Engineer: The target is human ribonuclease P protein subunit p20: MAENREPRGAVEAELDPVEYTLRKRLPSRLPRRPNDIYVNMKTDFKAQLARCQKLLDGGARGQNACSEIYIHGLGLAINRAINIALQLQAGSFGSLQVAANTSTVELVDELEPETDTREPLTRIRNNSAIHIRVFRVTPK
The starting binder is a nanobody: QLQLVESGGGLVQAGGSLRLSCTASGSYWAMGWFRQGPGKEREFVAYITSPSGGPYYADSVKGRFTISRDNAKNTLYLQMNSLKSEDTAVYYCAAIDKESFNSIVWGKGTRVTVSS

In silico complex, binder last:
Amino acid sequence: MAENREPRGAVEAELDPVEYTLRKRLPSRLPRRPNDIYVNMKTDFKAQLARCQKLLDGGARGQNACSEIYIHGLGLAINRAINIALQLQAGSFGSLQVAANTSTVELVDELEPETDTREPLTRIRNNSAIHIRVFRVTPK
Amino acid sequence: QLQLVESGGGLVQAGGSLRLSCTASGSYWAMGWFRQGPGKEREFVAYITSPSGGPYYADSVKGRFTISRDNAKNTLYLQMNSLKSEDTAVYYCAAIDKESFNSIVWGKGTRVTVSS
């Protein structure tokens, strides 16, 4: 009867996936500015790249261009975030620079049991994240 | 290797117009124009990116120059209007080659002279 002190935010036990369905929630503390782009593995790569490029270039005549954007990748999306940033830089003729920072973010997973005989679980785990600032400099 | 063929340079009076063309022999990530005036370092003019990136211009040419492309001909254009003597330069087409580790490929340049 002393198990009320054991789950303190980091539950490392593997769960049987046959018995549970995972529901993920995006952590609410992540930046949500208009120039924050959250990369995922389900959206088409070219579409995410084009969205980033459009923010940096602005409209058809360059109006409302962002001087900087932030590309965020969590876990499996980290590689894609890096690739997007590097392709933006490579296609810029020296007008874009990149600066990357890493962090550990806390993810909260809600696990729904497959049967009504078990209680829902909350799993807290850490995940790696990258935050890539892509910003305009004067081309030489 | 990707090759670029430029044309359209010449002599023009101030206030006049010229259109530069650059045809690429292969695939690219981006294409753009640079220029080098007498006694100056090469400077950026304009670029566009694939697949649908909008144009980006140097402040000194915004509103006067328009970059465009014809994807069927793999050709980049620079429409230069309201030309000034400070626009006198050799204009270089540049491309970011997809196959050469994103290296820049340069054309031989085309001379634009703007007279008073």
């Amino acid at each position: 009867m002393a198990e009320n002190r054991e789950p303190r935010g980091a539950v490392e036990a593997e769960l049987d996936p046959v018995e549970y369905t995972l529901r993920k929630r995006l952590p609410s503390r992540l930046p949500r500015r208009p120039n924050d782009i959250y990369v995922n593995m389900k959206t088409d790569f070219k579409a995410q790249l084009a969205r980033c490029q459009k923010l940096l270039d602005g409209g058809a005549r360059g109006q409302n261009a962002c001087s900087e954007i932030y590309i965020h990748g969590l876990g499996l999306a980290i590689n894609r975030a890096i690739n997007i940033a590097l392709q933006l830089q490579a296609g810029s003729f020296g007008s874009l620079q990149v600066a990357a920072n890493t962090s550990t973010v806390e993810l909260v997973d809600e696990l729904e049991p497959e049967t009504d005989t078990r209680e829902p679980l909350t799993r807290i785990r850490n995940n790696s994240a990258i935050h890539i600032r892509v910003f305009r400099v004067t081309p030489k | 290797q990707l090759q670029l063929v430029e044309s359209g340079g010449g002599l023009v009076q101030a206030g006049g117009s010229l259109r530069l063309s650059c045809t690429a022999s292969g695939s690219y990530w981006a294409m753009g124009w640079f220029r080098q005036g007498p006694g100056k370092e090469r400077e950026f003019v304009a670029y566009i990116t694939s697949p649908s990136g909008g144009p980006y211009y140097a402040d000194s040419v915004k509103g006067r120059f328009t970059i465009s492309r014809d994807n069927a001909k793999n050709t980049l254009y620079l429409q230069m209007n309201s030309l000034k003597s400070e626009d006198t330069a050799v204009y270089y087409c540049a491309a970011i080659d997809k196959e050469s580790f994103n290296s820049i490929v340069w054309g031989k340049g085309t001379r634009v002279t703007v007279s008073s």
Which surface of the target is involved?

Analyst: Mainly helical residues from L49 to D57 and L88 to S92, with F93, S95 and P139 in loops and R136 in a strand. Numbering is sequential along each chain, not by an antibody scheme. All structures and outcomes here are computed, not measured.

Engineer: Could A to S at position 30 give the binder a tighter hold on the target?

Analyst: The starting design has no reliable pose, so A30's contacts are unknown. Yes, a tighter hold is predicted. S30 hydrogen-bonds to the backbone of target G91 and rests against G91 and F93, so its hydroxyl probably supplies an anchor. This mutant becomes the template, the best design so far.

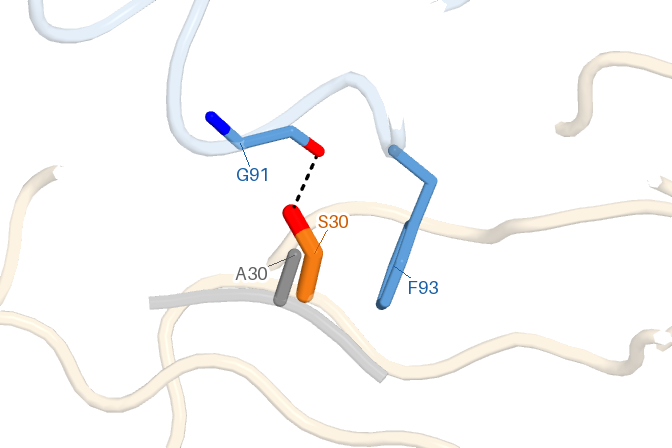
A to S at position 30, with the old side chain gray, the new one orange and target G91 and F93 blue. Throughout, dashed lines are the polar contacts of just the one model drawn; some don't hold up in repeat predictions, and the text doesn't count them.

Engineer: How do W to M at position 29 and T to Y at position 49 alter the interaction?

Analyst: W29 lies against target L49 and G91, while T49 grazes Q53 and G91. The predicted interaction is essentially unaltered. M29 keeps only G91, and Y49 leans on Q53. Gains and losses may cancel, and the template stays.

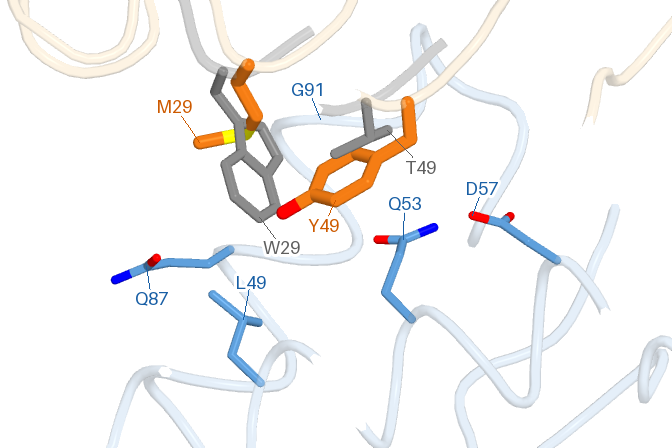
W to M at position 29 and T to Y at position 49, beside target L49, Q53 and G91.

Engineer: With W to Q at position 29, I to A at position 96 and F to L at position 101, is the binder stronger or weaker?

Analyst: On the target, W29 touches L49 and G91, I96 touches G91 and F93, and F101 touches Q87 and A90. The prediction is comparable to before. Q29 bonds to Q87's backbone, L101 meets L86, and A96 makes only glancing contact. New hydrogen bonds from binder Y47 and T49 to target D57 may compensate. Nothing is kept.

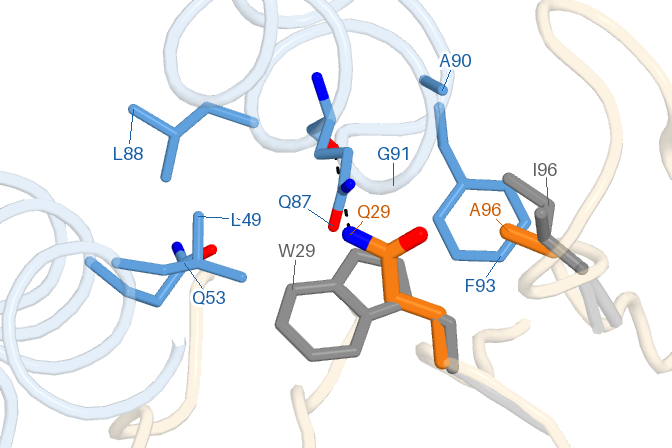
W to Q at position 29 and I to A at position 96, near target Q87, G91 and F93.

Engineer: Help me understand how recognition responds to I to A at position 96 with F to I at position 101.

Analyst: The old pair covers target Q87, A90, G91 and F93. Predicted recognition suffers badly, leaving no dependable pose, so the template stands. A96 is tolerated in the previous mutant, which suggests the combination matters.

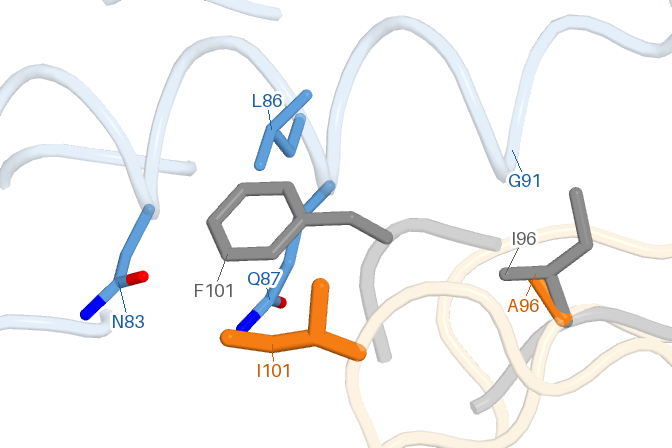
I to A at position 96 and F to I at position 101, with the old binder overlaid on the new pose near target L86, Q87 and G91.

Engineer: Could W to Y at position 29 and T to I at position 49 tighten the hold?

Analyst: W29 contacts target L49 and G91, and T49 brushes Q53 and G91. No, the modelled hold is looser. Y29 reaches only G91, I49 adds nothing, and binder Y47 trades its hydrogen bond to target R136 for one to Q53. The lost contacts may be responsible, and neither replacement is kept.

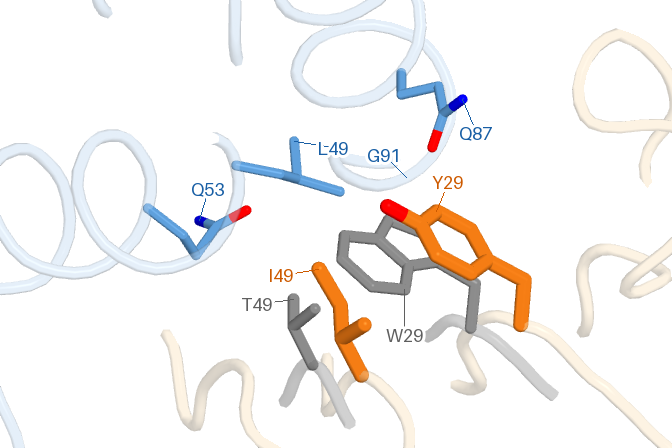
W to Y at position 29 and T to I at position 49, beside target L49, Q53 and G91.

Engineer: How does W to Y at position 29 alter the interaction when paired with I to P at position 96?

Analyst: W29 sits on target L49 and G91, and I96 on G91 and F93. The computed interaction is slightly enhanced. Y29 keeps L49 and hydrogen-bonds to Q53, while P96 keeps F93. Tyrosine plausibly suits this partly greasy, partly polar spot, but its previous showing suggests that context matters. Both enter the template.

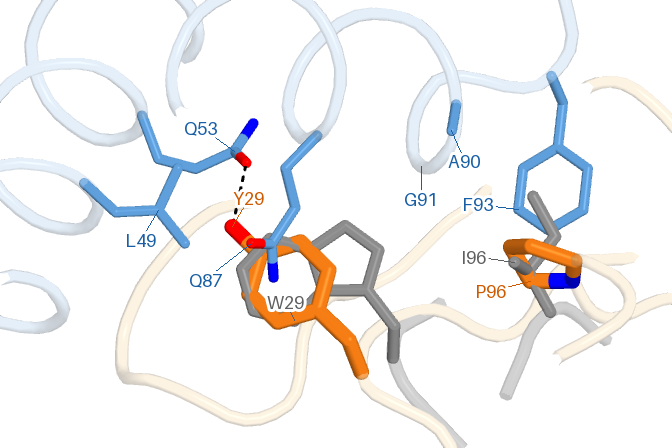
W to Y at position 29 and I to P at position 96, near target L49, Q53 and F93.

Engineer: Would P to V at position 51, G to K at position 54 and S to R at position 100 make a stronger or weaker binder?

Analyst: Only G54 has a steady contact, a backbone hydrogen bond to target D57. Stronger, by prediction. The pose shifts, and V51 nestles against target A50, Q53 and K54. Binder K54 lies along D57 and bonds to its backbone, binder S52 also bonds to D57, and R100 finds no lasting partner. Fuller coverage of this helix probably helps, though no replacement is isolated. All three join the template.

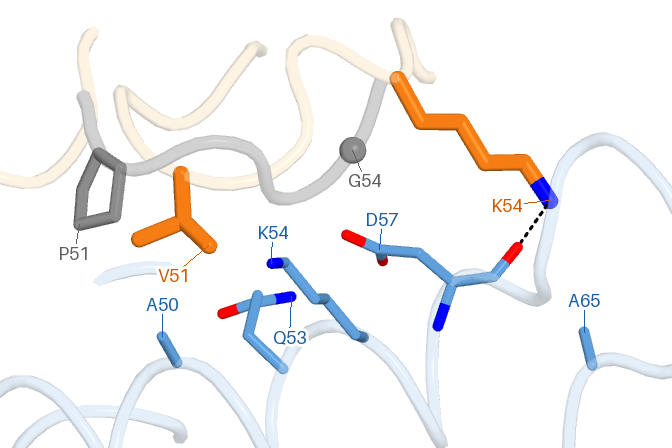
P to V at position 51 and G to K at position 54, beside target A50, Q53, K54 and D57.

Engineer: What happens to recognition with Y to E at position 47 and K to R at position 54?

Analyst: Y47 rests on target S92 and F93 and hydrogen-bonds to S95 and R136, while binder K54 holds D57. Recognition is predicted to suffer greatly, and no credible pose remains. Losing such a well-connected ring is a likely cause, though R54 may contribute. The template stays.

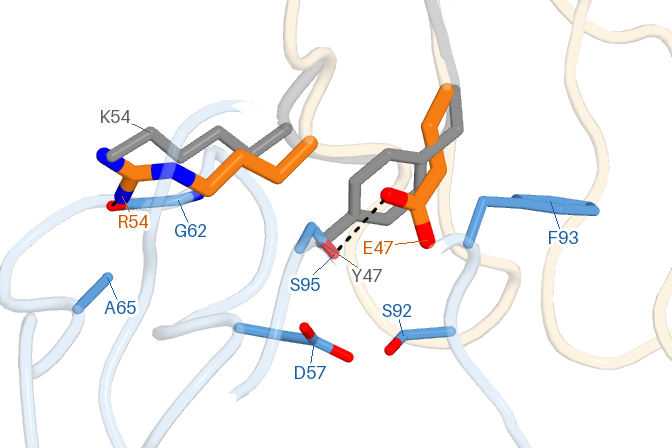
Y to E at position 47 and K to R at position 54, with the old binder overlaid on the new pose near target D57, F93 and S95.

Engineer: Could F to I at position 101 alone give a tighter hold?

Analyst: F101 now has no consistent target contact. No, the expected hold stays similar. I101 has none either, so this position seems to matter little in the current pose. The template keeps phenylalanine.

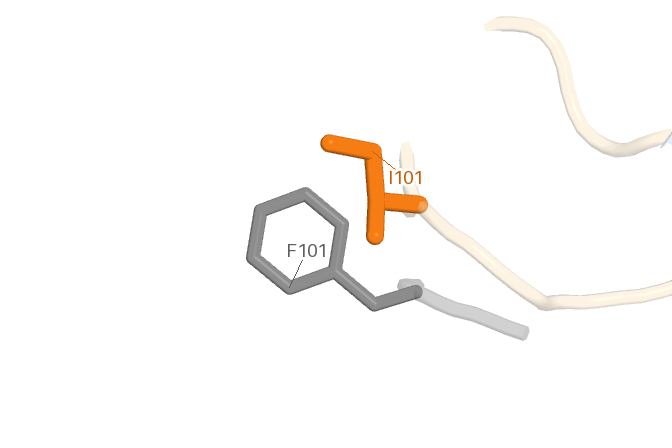
F to I at position 101, with no target residue close enough to draw.

Engineer: How do T to L at position 49 and Y to Q at position 56 alter the interaction?

Analyst: T49 touches target Q53, and Y56 both presses against and hydrogen-bonds to D57 and R136. The predicted interaction is sharply diminished, with no trustworthy pose. Glutamine may be unable to span those residues as the ring does, although leucine could share the blame. Both are dropped.

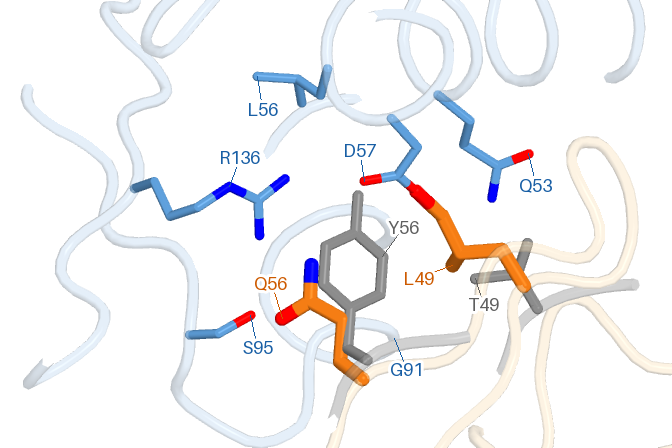
T to L at position 49 and Y to Q at position 56, near target Q53, D57 and R136.

Engineer: Take Y to F at position 29, K to G at position 54 and P to I at position 96. Stronger or weaker?

Analyst: Y29 engages target L49 and Q53, binder K54 engages D57, and P96 meets A90 and F93. Neither, as predicted binding is comparable. F29 moves to G91, G54 skims D57, and I96 touches G91 and F93. Extra packing on F93 from binder S30 and F44 may offset the lost hydrogen bonds. The template is unchanged.

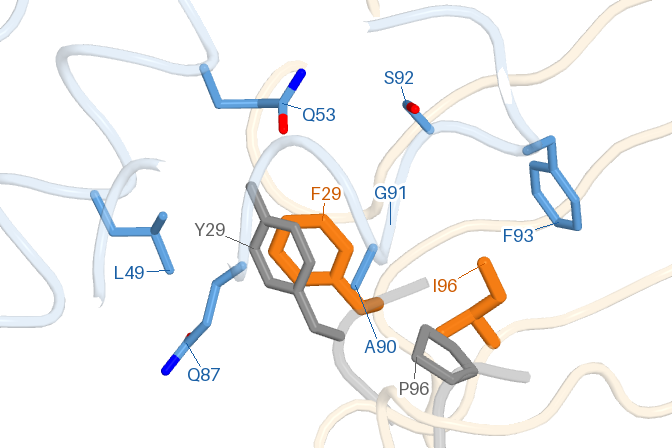
Y to F at position 29 and P to I at position 96, beside target Q53, G91 and F93.

Engineer: I wonder how I to L at position 104 affects recognition.

Analyst: I104 lies against target F93. Modelled recognition looks essentially the same. L104 keeps F93 and adds A90, while binder Y29 swaps Q53 for Q87 and G91. Either hydrophobic side chain seems adequate, and isoleucine stays.

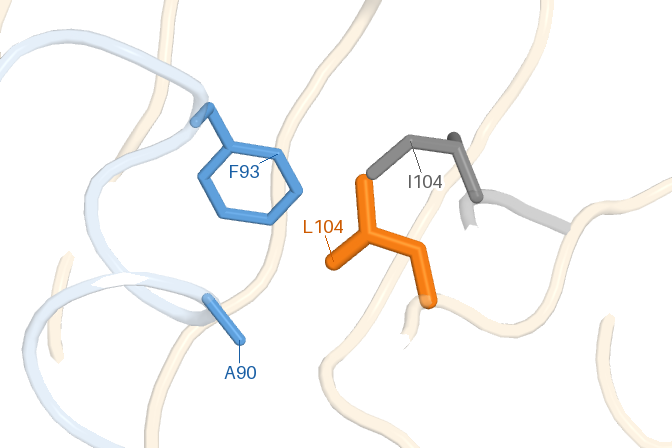
I to L at position 104, near target A90 and F93.

Engineer: Could A to L at position 94 tighten the hold?

Analyst: A94 also touches target F93. No, the predicted hold is far looser, without a reliable pose. This lone replacement suggests there is room beside F93 for a methyl group but not for leucine. The template keeps alanine.

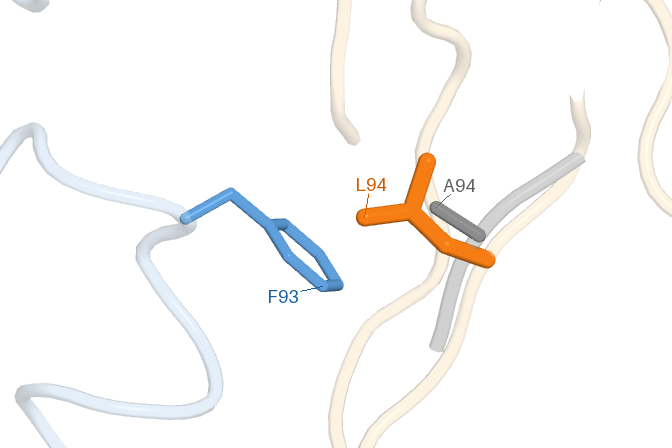
A to L at position 94, beside target F93.

Engineer: How do K to Y at position 54 and Y to R at position 56 alter the interaction?

Analyst: Both old residues contact target D57, and Y56 also holds R136. The computed interaction is about the same. Y54 extends across D57, A60, R61 and G62. R56 forms a salt bridge with D57 but sits near the likewise positive R136, and binder Y47 loses its bonds to S95 and R136. These effects probably balance, and the template stays.

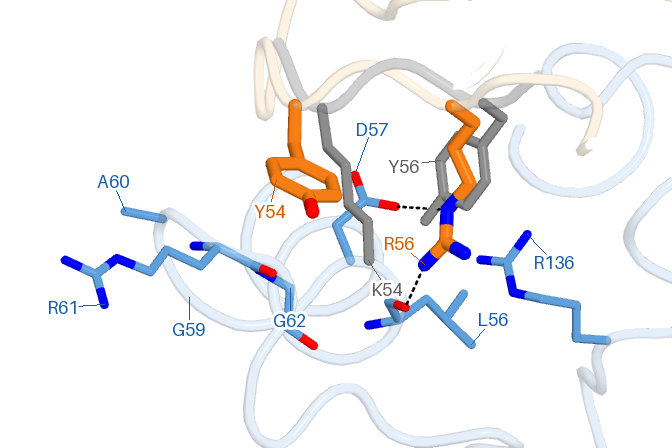
K to Y at position 54 and Y to R at position 56, near target D57, R61 and R136.

Engineer: Would you call the binder stronger or weaker with Y to H at position 29 and P to F at position 96?

Analyst: Y29 contacts target L49 and Q53, and P96 contacts A90 and F93. Much weaker, in the prediction. H29 touches only G91. F96 retains proline's partners, but binder A94 loses F93 and Y47 loses its bond to R136. The larger ring may displace its neighbours, though histidine's part cannot be separated. Neither is kept.

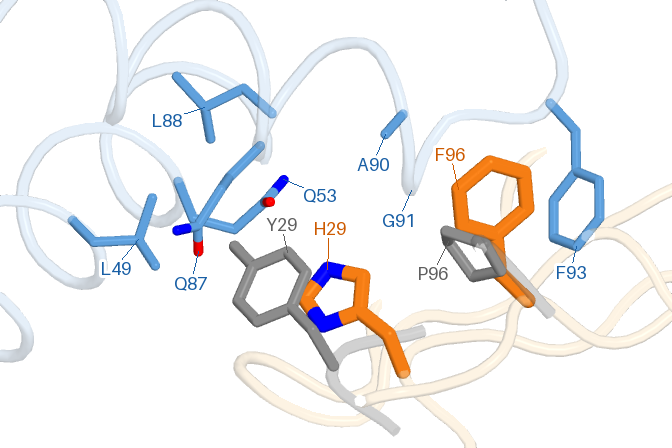
Y to H at position 29 and P to F at position 96, beside target L49, Q53, G91 and F93.

Engineer: Which design is best overall?

Analyst: The template carrying Y29, S30, V51, K54, P96 and R100: QLQLVESGGGLVQAGGSLRLSCTASGSYYSMGWFRQGPGKEREFVAYITSVSGKPYYADSVKGRFTISRDNAKNTLYLQMNSLKSEDTAVYYCAAPDKERFNSIVWGKGTRVTVSS
It is predicted to bind far better than the start, with moderate confidence in the interface.

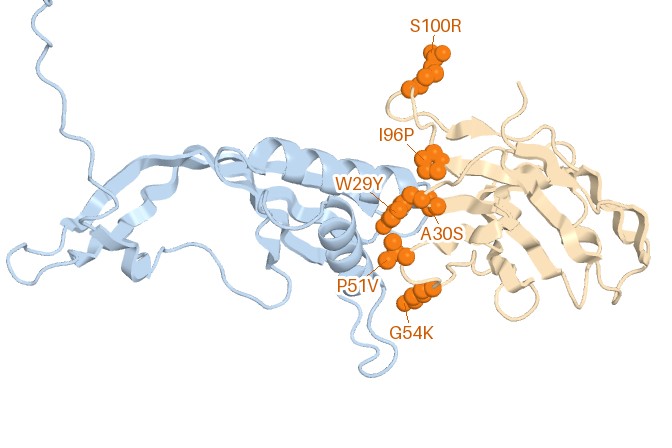
The final complex, with the target pale blue, the binder pale orange and side chains that differ from the start as orange spheres.

Engineer: What does this target want from a binder?

Analyst: The predictions favor a hydrophobic cradle for target F93, formed by binder F34, Y47, A94, P96 and I104, with a small hydroxyl at position 30 for the G91 backbone. Tyrosines at 47 and 56 combine packing with hydrogen bonds to target S95, R136 and D57. Along the target helix from L49 to D57, the favored set is Y29, T49, a nonpolar V51, and hydrogen-bonding S52 and K54.

Binder positions 101 and 104 tolerate modest hydrophobic swaps, while 29, 54 and 96 depend on accompanying replacements. The predictions argue against bulk at 94 and, less certainly because they come paired, against glutamate at 47, glutamine at 56, aliphatic replacements at 49, and histidine at 29 with phenylalanine at 96.